The target is a DUF2087 domain-containing protein, named for a domain of unknown function, and the sequence used may be just one domain of it. The site is a largely helical surface that mixes charged and hydrophobic side chains, and the binder is a nanobody.

Target sequence: MTLDFDRDRETVFEKHRRNDSMPGNSALKLLVLEELLDREFEVGEVYENDEFTRRIGEHFAEPIHLRRELVNFGYARYDNRENEYEVRTLELSEADVRANSHLERHAKDLGVLE

Starting nanobody: QVQLQESGGGLVQAGGSLRLSCAASGSTSGIISMGWYRQAPGKQRELVAVIIVDETFYADSVKGRFTISRDNAKNTVYLQMDSLRPEDTAVYYCNAGALLFSATSYWGQGTQVTVSS

Predicted starting complex, target first:
């Protein structure tokens, strides 16, 4: 068990959940999203749109925006034919980041990638 | 791959001050969190203060007395401890974390702070 990892991510999450606001900084945003995923979702599970949205809404008043962010960053996949979301991962790998030009650009700005 | 070197601990009288330093070296790209934890004998390790990206967090027991700061040019985090109390006596550990992509954390060896009454 990595106590510092659990506490740092939880600490950021609780602040932003309490304030009902996502951080503007992308690295902090990813920490909030990953804690949300860890609390509410399982890797490889598929959720109907309303249920996926409802689980996010347990923590934030504007769940549709966060739902879109989860797809855009690659944590979830949306199937528009079934109107369902599949949780792909609870955390992004280097390969995931390099496959997403927006996220890759941000990670390079932070010095996490070269 | 990351080494943390702590300094500044010691013995001080109640009401006194100490400044802890923790310098990170090695492969420090990707570290987004640096801070301090402490552990008193027989107690669990607890957060004292941390900087996560650009946000700071303090334990309630130290708010107003301790200040965490970072010198990015030196890749160093500081803990200014004022108005020290005997219950602040503990081993203080520096911690650095790469919280994205591959959650990895690094710990210093710890530095003893002893506050005498």
């Amino acid at each position: 068990m990595t106590l510092d990892f659990d506490r740092d991510r939880e600490t950021v999450f609780e602040k932003h959940r309490r304030n009902d606001s996502m951080p503007g900084n992308s690295a902090l945003k990813l920490l909030v999203l990953e804690e949300l995923l860890d609390r509410e979702f399982e890797v490889g599970e598929v959720y109907e749109n309303d249920e996926f949205t409802r689980r996010i809404g347990e923590h934030f008043a504007e769940p549709i925006h966060l739902r879109r962010e989860l797809v855009n960053f690659g944590y979830a996949r949306y199937d528009n034919r079934e109107n369902e979301y599949e949780v792909r991962t609870l955390e992004l790998s280097e390969a995931d980041v390099r496959a997403n030009s927006h996220l890759e650009r941000h990670a390079k700005d932070l010095g996490v990638l070269e | 791959q990351v080494q943390l070197q702590e300094s500044g601990g010691g013995l001080v009288q109640a009401g006194g001050s100490l400044r802890l330093s923790c310098a990170a070296s090695g492969s420090t790209s990707g570290i987004i969190s640096m801070g301090w934890y402490r552990q008193a004998p027989g107690k669990q390790r607890e957060l004292v203060a941390v900087i996560i990206v650009d946000e700071t967090f303090y334990a309630d027991s130290v708010k107003g007395r301790f200040t965490i700061s970072r010198d990015n040019a030196k890749n160093t985090v500081y803990l200014q401890m004022d108005s020290l109390r005997p219950e602040d006596t503990a081993v203080y550990y520096c911690n650095a974390g790469a919280l994205l992509f591959s959650a990895t954390s690094y710990w210093g060896q710890g530095t003893q702070v002893t506050v005498s009454s």

Numbering runs sequentially along each chain rather than following an antibody scheme. Every structure and binding outcome here was computed, not measured. Each mutant was compared with its parent, the best design up to that point.

## Mutant 1: Ile52Leu + Ser105Thr

With Ile52Leu + Ser105Thr, the binder was predicted to bind far less tightly. In the parent, Ile52 in CDR2 rested against target Asp8 and Val12, while Ser105 in CDR3 only grazed target Asp4. The mutant could not be docked reliably, and neither conservative swap can be blamed individually.

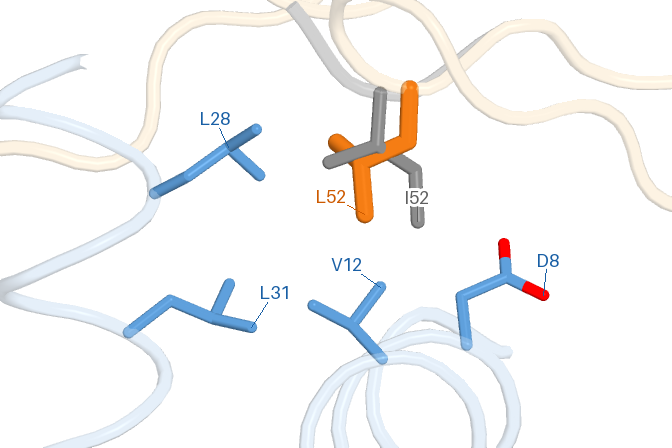
Ile52Leu near target Asp8, Val12, Leu28 and Leu31, with the old side chain gray, the new one orange and target residues blue. These views use one predicted model apiece and draw its polar contacts as dashes; only those that persist from model to model count as bonds in the text.

## Mutant 2: Ser29His + Ile32Phe

Where Ser29His + Ile32Phe was introduced in CDR1, predicted affinity slipped. His29 leaned on target Gly111 and made a backbone hydrogen bond to it, improving on serine's faint contact. Phe32, like the isoleucine, hardly reached target Leu31. Elsewhere, binder Ile52 gained target Leu28, but framework Tyr37 and Trp107 lost target Asp4, so the added bulk may have tilted the nanobody.

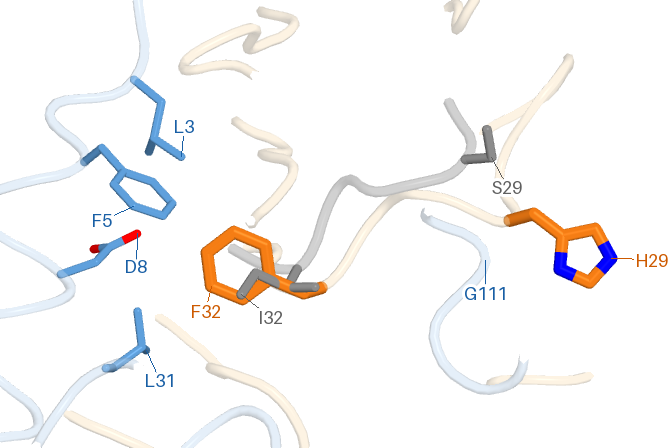
Ser29His and Ile32Phe, with target Phe5, Asp8, Leu31 and Gly111.

## Mutant 3: Glu55Asp + Leu99Phe

The Glu55Asp + Leu99Phe pair sharply reduced predicted affinity, leaving no trustworthy pose. Glu55 in CDR2 had formed a salt bridge with target Lys15 and a hydrogen bond to His16. Leu99 in CDR3 had touched target Phe5, Asp8 and Leu31. Aspartate may fall short of its partners, or phenylalanine may crowd its site.

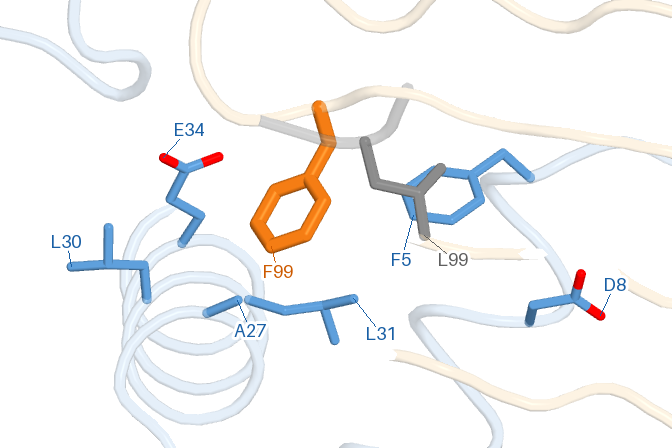
Leu99Phe among target Phe5, Asp8, Ala27, Leu30 and Leu31.

## Mutant 4: Val53Met + Phe57Ile

With Val53Met + Phe57Ile, modelled binding was much weaker. In CDR2, Val53 had sat against target Leu28, and the Phe57 ring had covered target Thr11, Val12 and Lys15. No convincing complex emerged. Both replacements are hydrophobic, which suggests that shape matters at one or both positions.

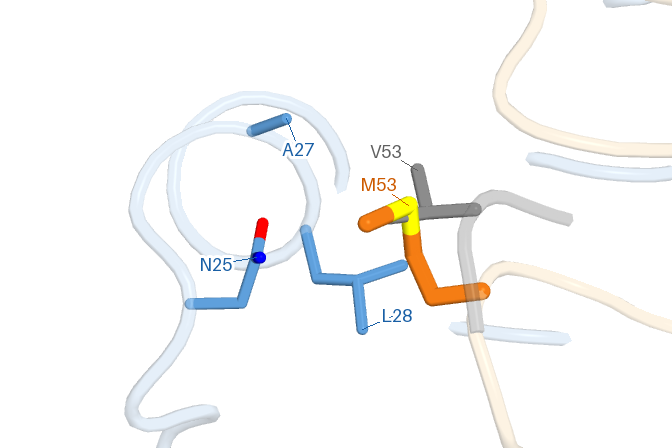
Val53Met beside target Asn25, Ala27 and Leu28.

## Mutant 5: Glu55Lys

Where Glu55Lys was made, computed affinity fell steeply, and the binder found no dependable pose. The reversal removed the acid that paired with target Lys15 and His16. It would also put a positive charge next to that lysine, probably turning attraction into repulsion.

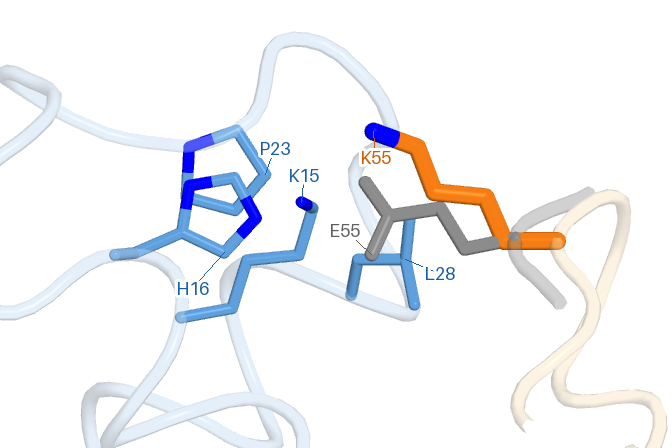
Glu55Lys with target Lys15, His16, Pro23 and Leu28.

## Mutant 6: Asn95Arg

The Asn95Arg substitution enhanced predicted affinity and gave a new parent. Asn95, at the base of CDR3, had only skimmed target Asp4 and Asp8. Arginine formed a salt bridge with Asp8, hydrogen-bonded to the Asp4 backbone and lay along target Arg7. Its reach and charge apparently suited this acidic patch despite the neighboring arginine.

Binder Ile52 also picked up target Thr11 and Leu28, and binder Ser105 settled against Asp4. Binder Tyr37 lost Asp4, and Glu55 packed less against target Lys15 while keeping the salt bridge.

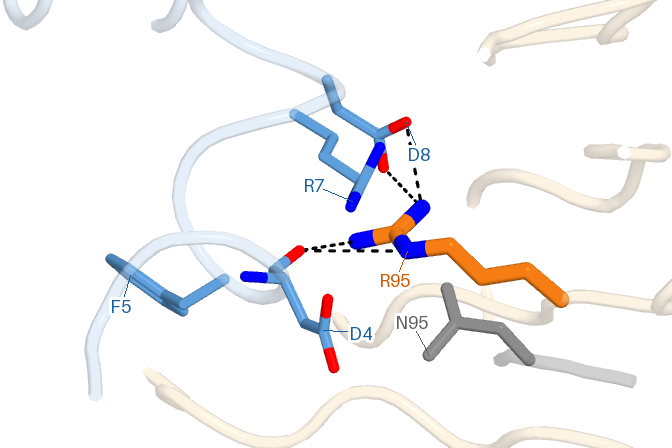
Asn95Arg with target Asp4, Phe5, Arg7 and Asp8.

## Mutant 7: Glu55Trp

With Glu55Trp, the binder was expected to bind far less tightly, and its placement became uncertain. Tryptophan offers plenty of surface but cannot replace the salt bridge to target Lys15. Its bulk may also have been hard to fit near target His16 and Leu28.

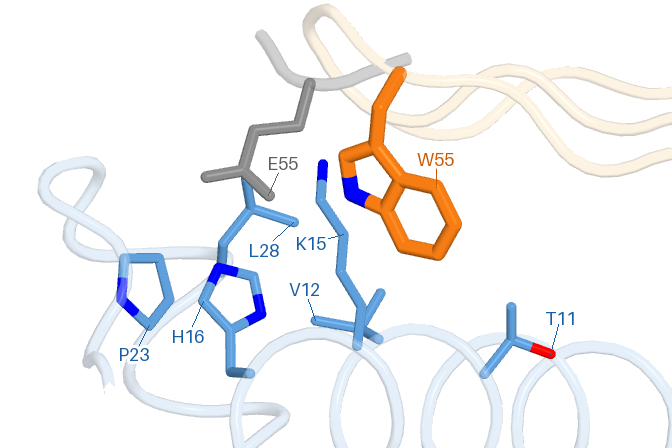
Glu55Trp near target Val12, Lys15, His16 and Leu28.

## Mutant 8: Glu55Val

Where Glu55Val was made, predicted affinity dropped heavily. This mutant did keep a pose, with valine touching target Lys15 and Leu28, but the salt bridge and the hydrogen bond to target His16 were gone. Together with the other replacements at this position, that points to glutamate's polar pairing as something packing cannot replace.

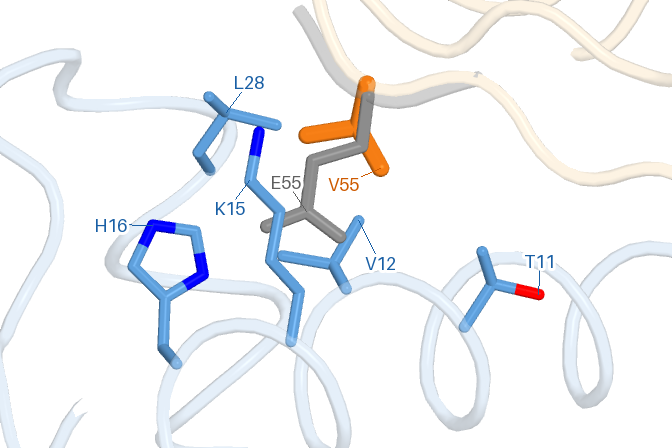
Glu55Val with target Lys15, His16 and Leu28, the old binder laid onto the new pose.

## Mutant 9: Ser29Arg + Leu100Trp

The Ser29Arg + Leu100Trp pair raised predicted affinity, and both were carried forward. Unlike the serine, Arg29 engaged the target's C-terminal tail, hydrogen-bonding to the backbones of Gly111 and Leu113 and forming a salt bridge with Glu114. In CDR3, Leu100 had contacted only target Leu31, whereas tryptophan spread across target Leu30, Val97, Ala107 and Val112, a hydrophobic patch suited to a large ring. Either mutation, or both, could account for the gain.

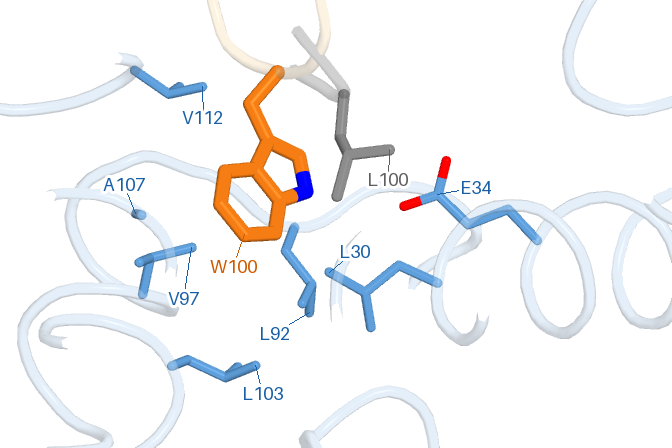
Leu100Trp among target Leu30, Val97, Leu103, Ala107 and Val112.

## Mutant 10: Trp100Tyr + Ser102Arg

With Trp100Tyr + Ser102Arg, the binder was modelled as binding more tightly, and this became the parent. Tyr100 kept tryptophan's contacts, added target His106 and Leu110, and hydrogen-bonded to His106. Binder Ile32 gained target Leu31 and Leu110, and Glu55 again packed against target Lys15, although Arg29 lost its backbone hydrogen bonds.

Neither serine nor arginine at CDR3 position 102 held a lasting contact. Tyrosine's ring and hydroxyl are therefore the likelier explanation, though they were not tested alone.

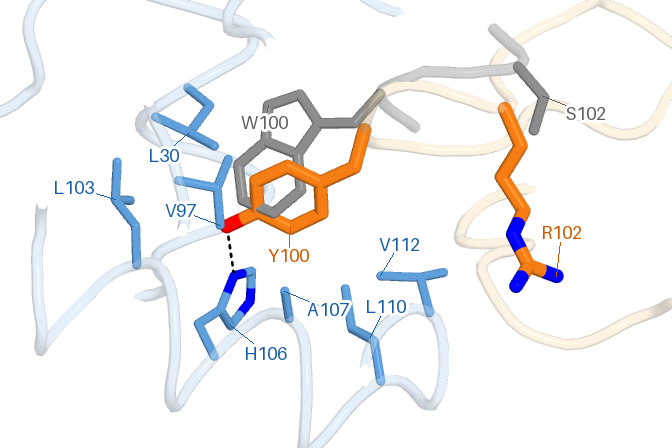
Trp100Tyr and Ser102Arg, with target Leu30, Val97, His106, Ala107, Leu110 and Val112.

## Mutant 11: Ser105Lys

Where Ser105Lys was made, predicted affinity was roughly preserved, and the parent stayed. Lysine still lay against target Asp4 but gave up serine's hydrogen bond to its backbone, and binder Tyr100 lost target Val112. No salt bridge appeared, a reminder that a nearby opposite charge does not guarantee a pairing.

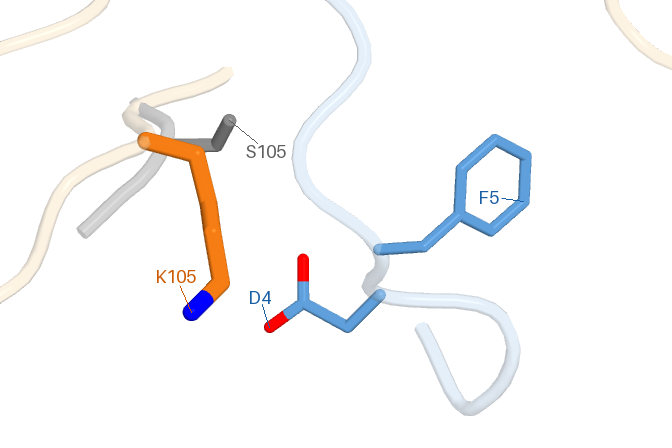
Ser105Lys beside target Asp4 and Phe5.

## Mutant 12: Ile52Lys

The Ile52Lys substitution greatly reduced computed affinity, with no credible docking. Ile52 had been nestled among target Asp8, Thr11, Val12 and Leu28. Although Asp8 offers a negative charge, this spot probably needs a snug nonpolar side chain, and burying lysine against valine and leucine would be costly.

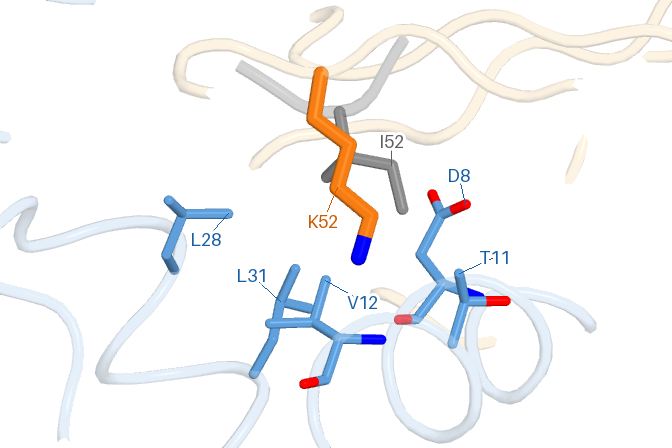
Ile52Lys with target Asp8, Thr11, Val12 and Leu28, the mutant laid onto the earlier design's pose.

## Mutant 13: Arg95Asn + Tyr100Leu

With Arg95Asn + Tyr100Leu, which restored two starting residues, predicted binding was far weaker. Asn95 lost the salt bridge to target Asp8 and only brushed Asp4. Leu100 retained just target Leu30 from tyrosine's broad footprint, and binder Ile32 and Leu99 lost packing too. Arg29 and Arg102 remained but did not compensate.

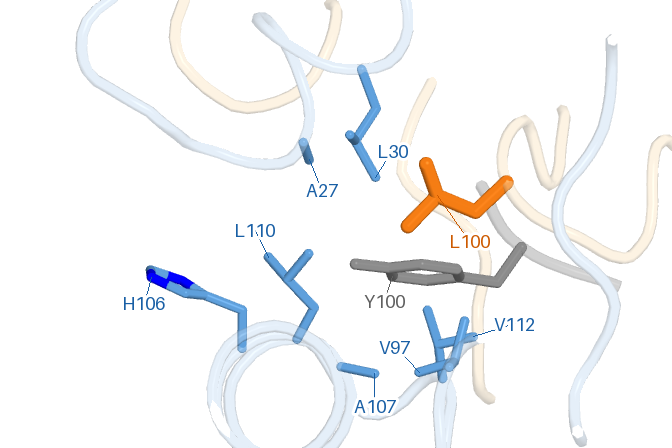
Tyr100Leu with target Leu30, Val97, His106, Ala107, Leu110 and Val112.

## Mutant 14: Ile52Gly + Phe57Trp

Where Ile52Gly + Phe57Trp was introduced, modelled affinity plunged, and no pose was reliable. Both parent residues had gripped target Thr11 and Val12. Glycine would leave a cavity there, and the larger tryptophan might not lie as phenylalanine did, but their effects cannot be separated.

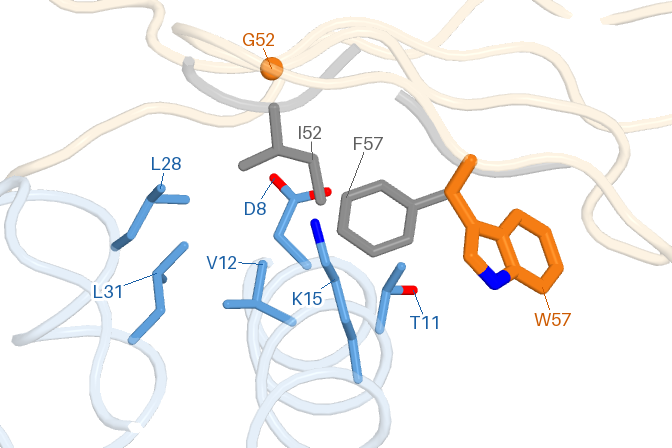
Ile52Gly and Phe57Trp with target Asp8, Thr11, Val12, Lys15 and Leu28, the mutant laid onto the earlier design's pose.

## Mutant 15: Ala98Met

The Ala98Met substitution was about neutral for predicted affinity and was not kept. Ala98 in CDR3 had no persistent contact, and methionine only grazed target Phe5. Binder Arg29 traded packing against target Gly111 for a hydrogen bond to the Asp109 backbone. Binder Leu99 gained target Leu31, while Ser105 lost its hydrogen bond. These shifts seem to have cancelled out.

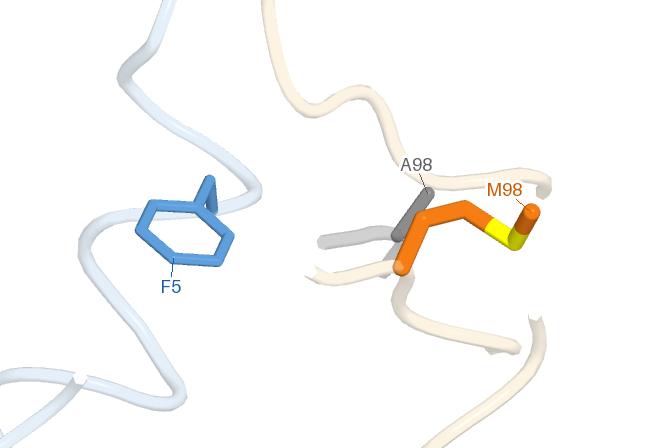
Ala98Met next to target Phe5.

## Mutant 16: Tyr100His + Phe101Ile

With Tyr100His + Phe101Ile, the binder was predicted to bind less tightly. His100 left tyrosine's patch and touched target Phe5 instead. Phe101 had covered target Ser93, Glu94, Val97, Val112 and Leu113, but isoleucine scarcely reached Val112. Binder Leu99 exchanged target Ala27 for Val112, and Ile32 and Glu55 lost some packing. The smaller pair apparently could not hold the CDR3 tip in place.

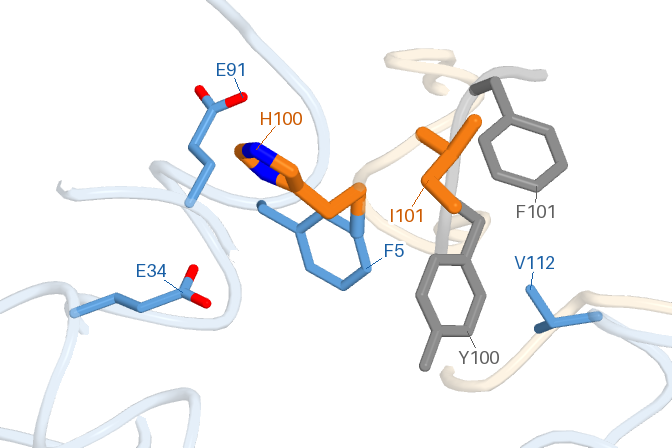
Tyr100His and Phe101Ile with target Phe5, Glu34, Glu91 and Val112, the old binder laid onto the new pose.

## Mutant 17: Asp54Ser + Leu99Thr

Where Asp54Ser + Leu99Thr was introduced, predicted affinity held about steady, and the parent was retained. Position 54 in CDR2 hardly met target Leu28 with either side chain. Leu99 had packed against target Ala27 and Leu30, while threonine only skimmed Ala27 and Leu110. Binder Tyr100 swapped target Val112 for Leu103, and Ile32 lost target Leu31 and Leu110. The contacts do not explain why this thinner packing cost so little.

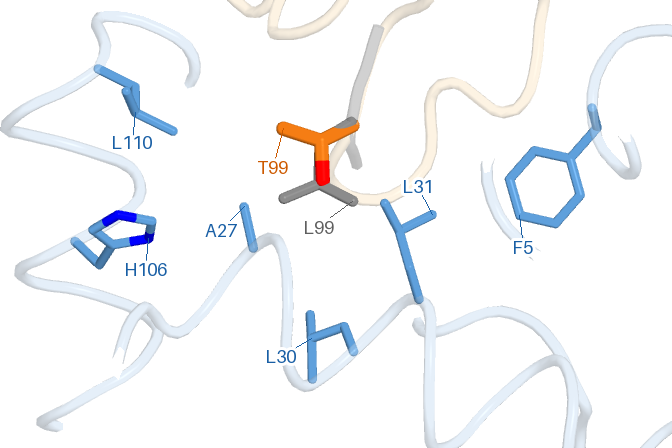
Leu99Thr with target Ala27, Leu30, Leu31 and Leu110.

## The resulting design and its interface

The best design was mutant 10, carrying Ser29Arg + Asn95Arg + Leu100Tyr + Ser102Arg relative to the start. It was predicted to bind far better than the starting nanobody, though confidence in its modelled interface was only moderate.

Final sequence: QVQLQESGGGLVQAGGSLRLSCAASGSTRGIISMGWYRQAPGKQRELVAVIIVDETFYADSVKGRFTISRDNAKNTVYLQMDSLRPEDTAVYYCRAGALYFRATSYWGQGTQVTVSS

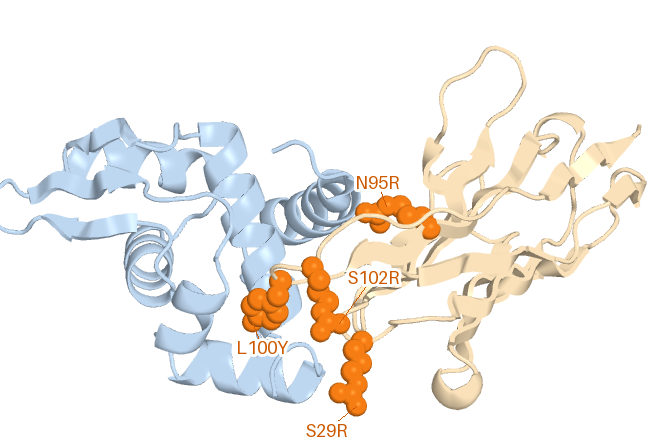
The whole final complex, with the target pale blue, the binder pale orange and side chains that differ from the start as orange spheres.

The predictions favored a binder that pairs two charges and covers two hydrophobic patches. Binder position 55 wanted glutamate facing target Lys15 and His16, and position 95 wanted arginine reaching target Asp8 and the Asp4 backbone. Both were supported by single mutations.

In CDR2, the models favored isoleucine at 52 against target Val12 and Leu28, with Val53 and Phe57 alongside, although those two were changed only in pairs. In CDR3, they favored aromatic rings at 100 and 101 over the patch around target Val97 and Val112, with Tyr100 also hydrogen-bonding to target His106. Arg29 and Arg102 were never tested separately, while positions 54, 98, 99 and 105 tolerated some change without gain.

On these predictions, the things to avoid are removing or reversing the charge at 55, putting lysine at 52, reshaping the CDR2 hydrophobic cluster, and shrinking the aromatic pair at the CDR3 tip.